Target, hemerythrin-like metal-binding protein: MALMVWNDKFSVGVKELDDHHKKLVALVNELHDAMKVGKTKEIMDDIIARLTDYTKFHFLAEEKYMVKYSYPQYTQHKLEHDKFTEKVLQFQKDLKDGKFAISMEIMTFLKDWLINHISGSDKKYGPFFNEHGLK

Starting binder: QSFAERAAESIERGEAEGLSDERLDRLIRLAERYVRDLSGDDRERRREALEFLIPLGDEAAFRRVLRALRRLRRERRRRQ

None of these binders was made or tested, so all structures and binding effects are predictions.

## Mutant 1

The F52→A mutant was predicted to bind far more weakly than its parent, the starting binder. The ring had rested against target L3, H32, M107, T108 and K111, whereas alanine made only a backbone hydrogen bond to K111. This parent probably depended on that packing.

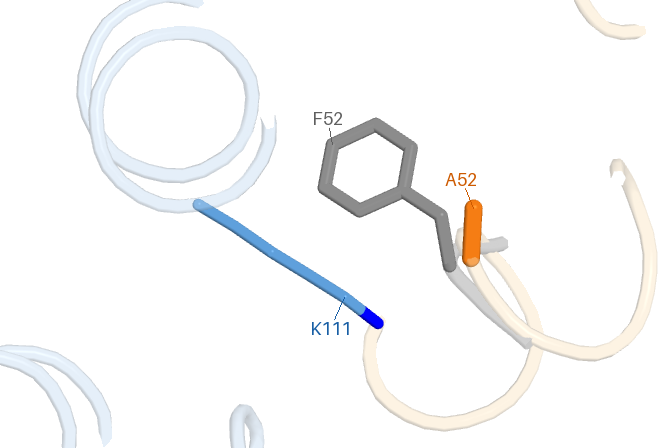
F52→A near target K111, with the parent overlaid on the new pose (old side chain gray, new orange, target residues blue). Dashes in these pictures mark polar contacts in a single prediction; the text counts only contacts that most of the models share.

## Mutant 2

With F62→W, modelled binding strengthened. Both rings touched target M104, and binder L27 and L30 now joined in, so the larger indole may have helped enclose that methionine. This became the parent.

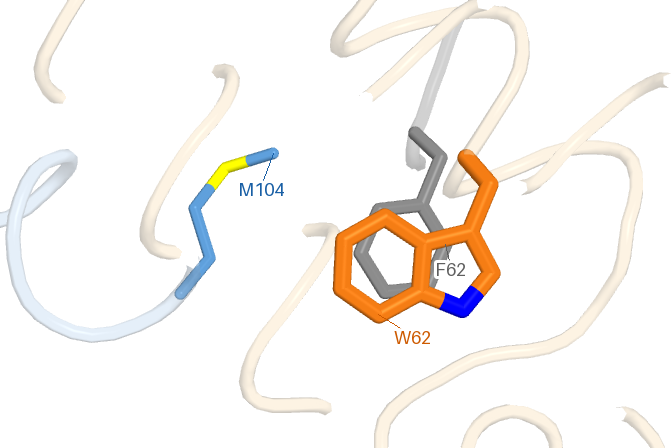
F62→W beside target M104.

## Mutant 3

F3→I with L56→A greatly weakened the predicted interaction, leaving no reliable pose. F3 had covered target M35, F100, S103 and M104, and L56 had met target H32, M35 and K36. Shrinking both plausibly left M35 poorly covered.

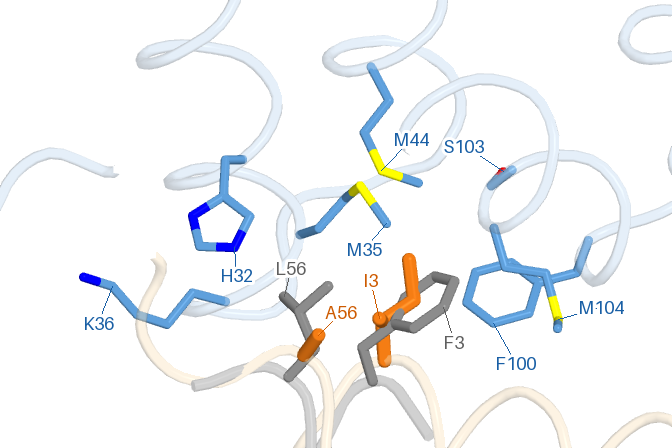
F3→I and L56→A on the parent's pose, near target H32, M35, F100 and M104.

## Mutant 4

The expected effect of S10→R, L27→I and L30→S on affinity was detrimental. R10 still touched target F100, and I27 kept target A101 while trading M104 for E105. S30 lost leucine's hold on target M104, E105 and T108, and binder R33's salt bridge to target D112 disappeared. Reduced cover over M104 may have contributed.

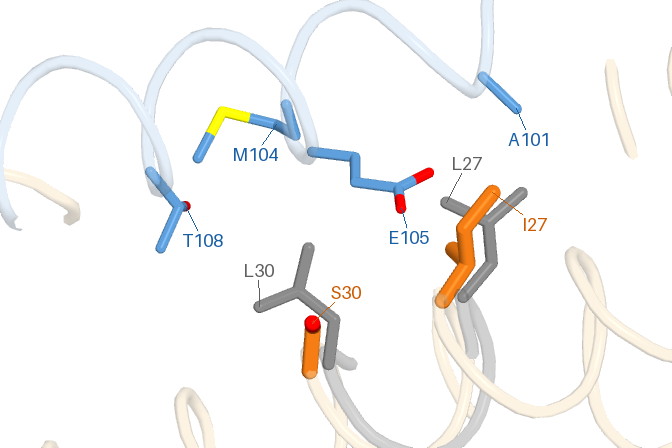
L27→I and L30→S with target A101, M104, E105 and T108.

## Mutant 5

The mutant carrying L27→Y, F52→S and L56→M was predicted to bind much less strongly, and could not be placed with confidence. It altered the contacts with target A101 and M104 and those around target H32 at once, so no single cause stood out.

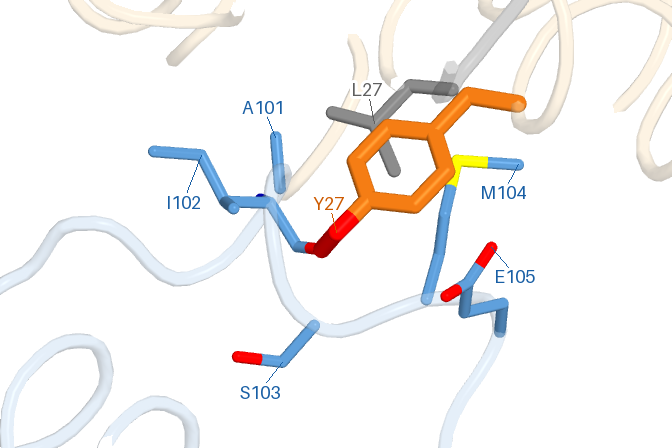
L27→Y near target A101, M104 and E105.

## Mutant 6

With I11→V, computed binding stayed about the same. Isoleucine had leaned on target A101, which valine only grazed, suggesting that this contact contributed little. The parent was kept.

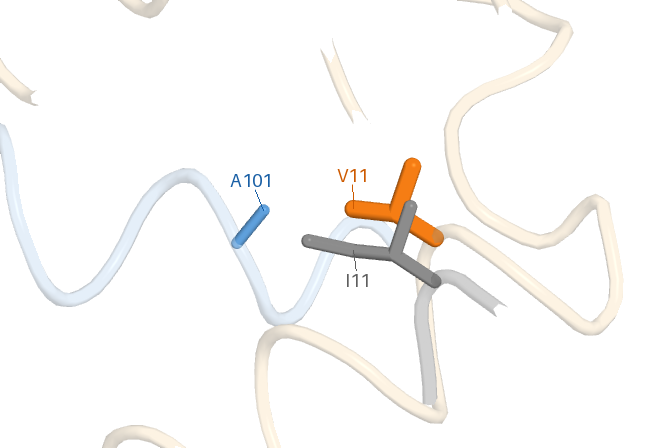
I11→V beside target A101.

## Mutant 7

I11→K sharply weakened the modelled interaction, and no dependable pose emerged. Since shortening this side chain was tolerated, the likelier problem was a long, charged residue beside the nonpolar target F100 and A101.

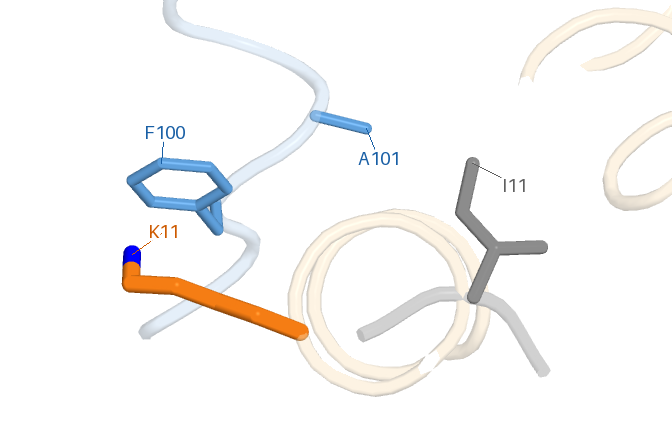
I11→K on the parent's pose, near target F100 and A101.

## Mutant 8

R6→F with L56→Y was expected to be very detrimental to affinity, and the pose was uncertain. R6 had lain against target G38 and F100, and L56 against target H32, M35 and K36. Either site might have lacked room for a rigid ring.

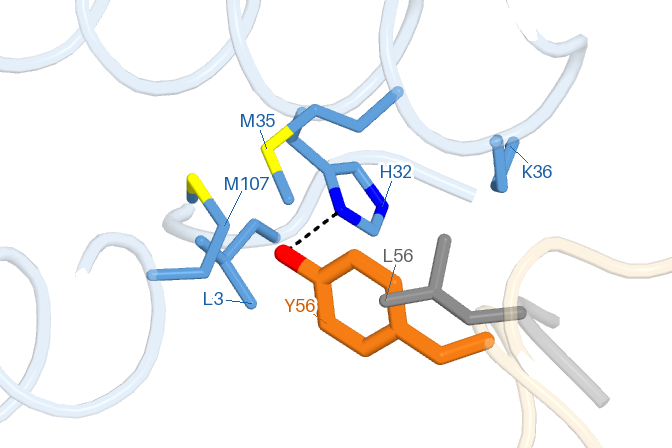
L56→Y among target H32, M35, K36 and M107.

## Mutant 9

The R33→T, F52→Y mutant bound less strongly in the prediction. Y52 preserved phenylalanine's contacts and added hydrogen bonding to target T108, but T33 gave up the salt bridge to target D112. Losing that charge pair may have outweighed the gain, though the changes were not separated.

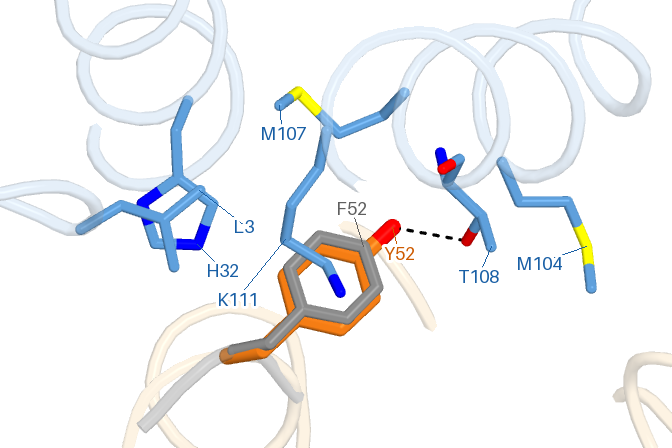
F52→Y with target L3, H32, M107, T108 and K111.

## Mutant 10

When R6→N was applied, predicted binding weakened. Asparagine still touched target F100 but no longer reached G38, so arginine's length probably mattered here.

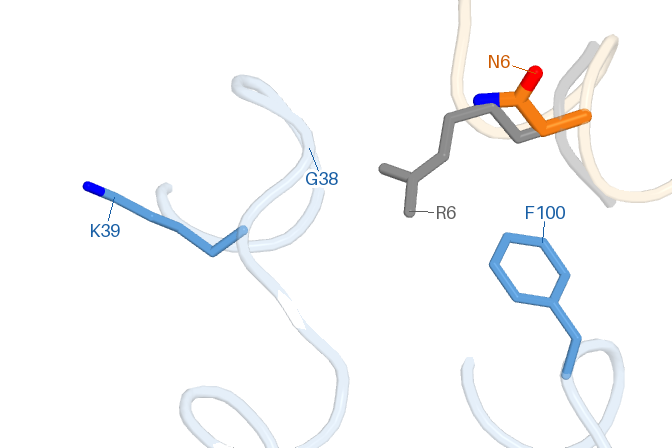
R6→N near target G38, K39 and F100.

## Mutant 11

Combining A7→L, I11→M and L30→F weakened the computed interaction. L7 extended alanine's contact with target F100 to A101 and M104, but M11 slipped off A101. F30 kept target E105 and T108 while losing M104, as did binder F3 and V65. Disturbed packing around M104 was one possible cause.

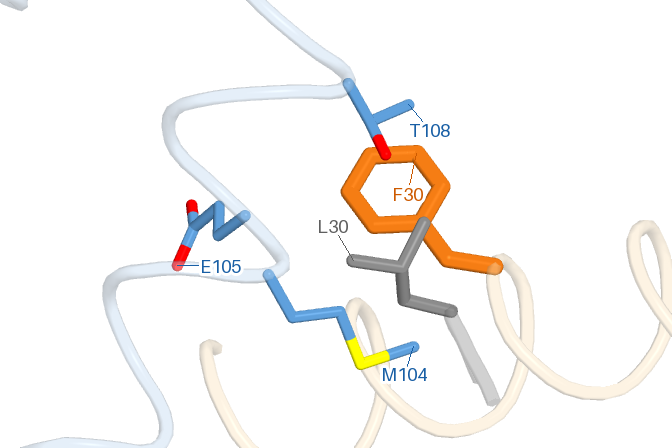
L30→F with target M104, E105 and T108.

## Mutant 12

The predicted effect of F3→W, R6→I and L19→E was a large loss of affinity. W3 retained phenylalanine's partners, but I6 lost target G38, E19 kept target K99 without I102, and binder L27 left target A101. The missing G38 contact echoed R6→N, although any of these changes could have contributed.

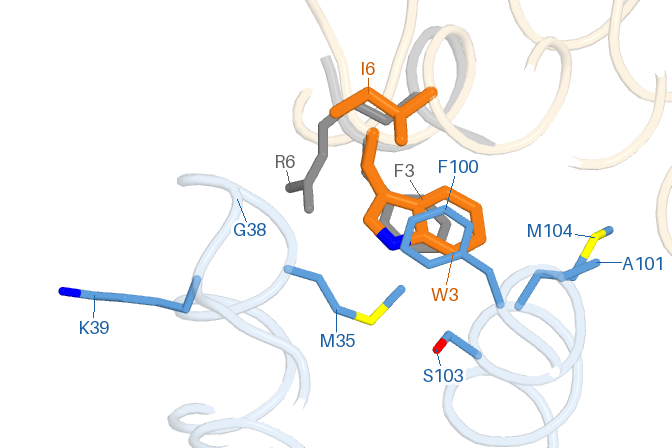
F3→W and R6→I near target M35, G38, F100 and M104.

## Mutant 13

The F3→Y, A7→L mutant was predicted to bind more strongly. Tyrosine kept the packing on target M35 and F100, and hydrogen-bonded to S103 and the M104 backbone, which phenylalanine had only touched. L7 again reached target F100, A101 and M104, and binder R6 gained a hydrogen bond to the target M35 backbone. The hydroxyl and the added nonpolar bulk may both have helped. The pair was carried forward as the new parent.

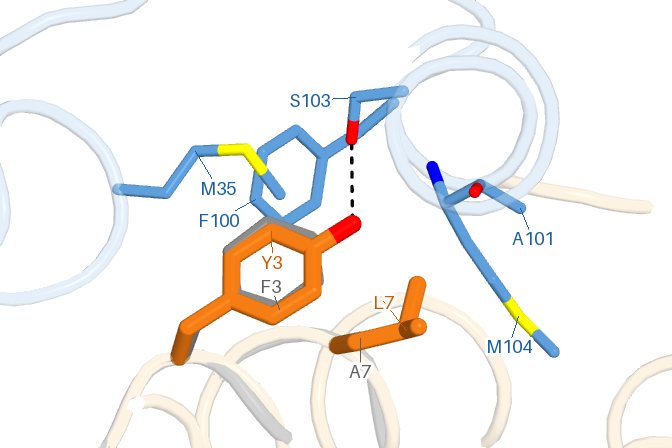
F3→Y and A7→L with target M35, F100, A101, S103 and M104.

## Mutant 14

With R23→Y and F52→S, modelled binding was essentially unchanged. Position 23 exchanged salt bridges to target D94 and E105 for packing on K99 and a hydrogen bond to the F100 backbone. S52 kept the backbone bond to target H32 but shed most of the ring's packing. Binder S10, I11 and A16 settled against target F100, perhaps offsetting a loss like the one that had hurt F52→A. The parent stayed.

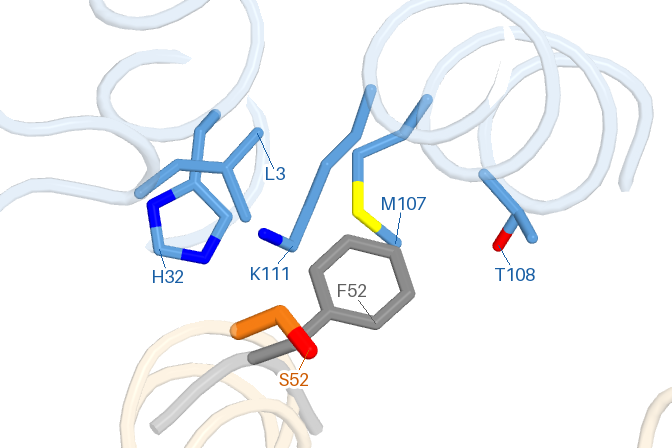
F52→S near target L3, H32, M107, T108 and K111.

## Mutant 15

L7→N, L27→F and F52→M together greatly weakened the predicted interaction. N7 held only target F100, losing A101 and M104, while F27 still touched A101. M52 retained part of the ring's packing, and binder Y3 lost its bond to the target M104 backbone. A polar amide in the nonpolar patch at position 7 was a plausible culprit.

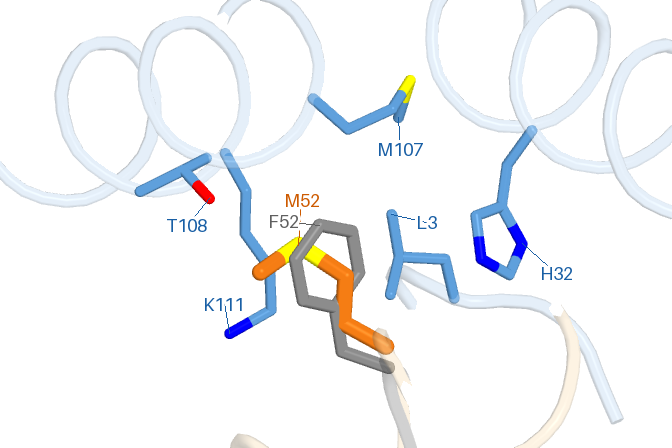
F52→M near target L3, H32, M107, T108 and K111.

## Mutant 16

The expected effect of L19→A, R23→Y and F52→S on affinity was beneficial. Alanine abandoned leucine's contacts with target K99 and I102. Y23, replacing the salt-bridging arginine, packed against both and hydrogen-bonded to the target F100 and I102 backbones. S52 kept only its backbone bond to target H32. This differed from mutant 14 solely by L19→A, which therefore supplied the gain in this background, perhaps by making room for tyrosine. All three changes were kept.

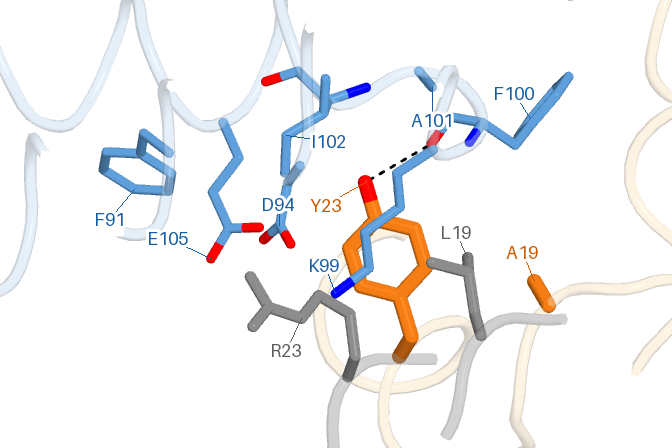
R23→Y and L19→A near target D94, K99, F100, I102 and E105.

## The resulting binder

Mutant 16 was the best overall, with a confidently modelled interface and far stronger predicted binding than the start. It carried F3→Y, A7→L, L19→A, R23→Y, F52→S and F62→W.

Final binder: QSYAERLAESIERGEAEGASDEYLDRLIRLAERYVRDLSGDDRERRREALESLIPLGDEAAWRRVLRALRRLRRERRRRQ

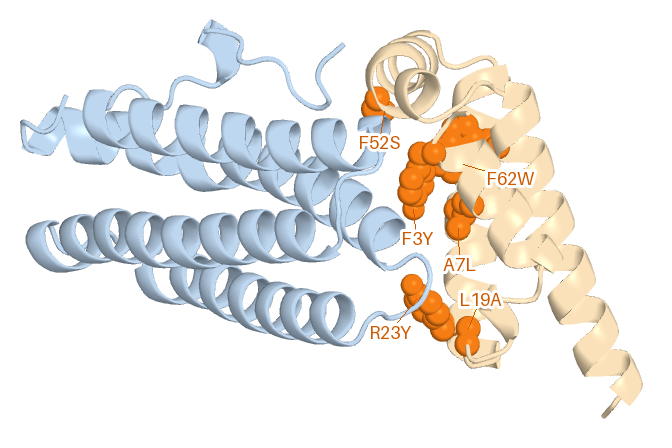
The final complex, with the target pale blue, the binder pale orange and the changed side chains as orange spheres.

## What the predictions favored

The predictions favored a largely nonpolar surface around target F100, A101 and M104, supplied by binder L7, I11, L27 and L30, with L56 against target H32, M35 and K36. Tryptophan beat phenylalanine at binder position 62, although it had no direct target contact in the final model.

Tyrosines at binder positions 3, 23 and 34 combined packing with hydrogen bonds to target S103, the F100 and I102 backbones, and T108, respectively. Y23 did best with a small residue at 19. Long, charged side chains suited the edges: binder R6 reached the target M35 backbone, while R26 and R33 paired with target E105 and D112.

The clearest things to avoid were lysine at binder position 11, asparagine at 6, and alanine at 52 on its own. Serine at 52 was tolerated only alongside Y23, in the parent carrying Y3 and L7. Every replacement of L27, L30 or L56 fared worse in the predictions, but always with other changes, so the case for those leucines was less certain.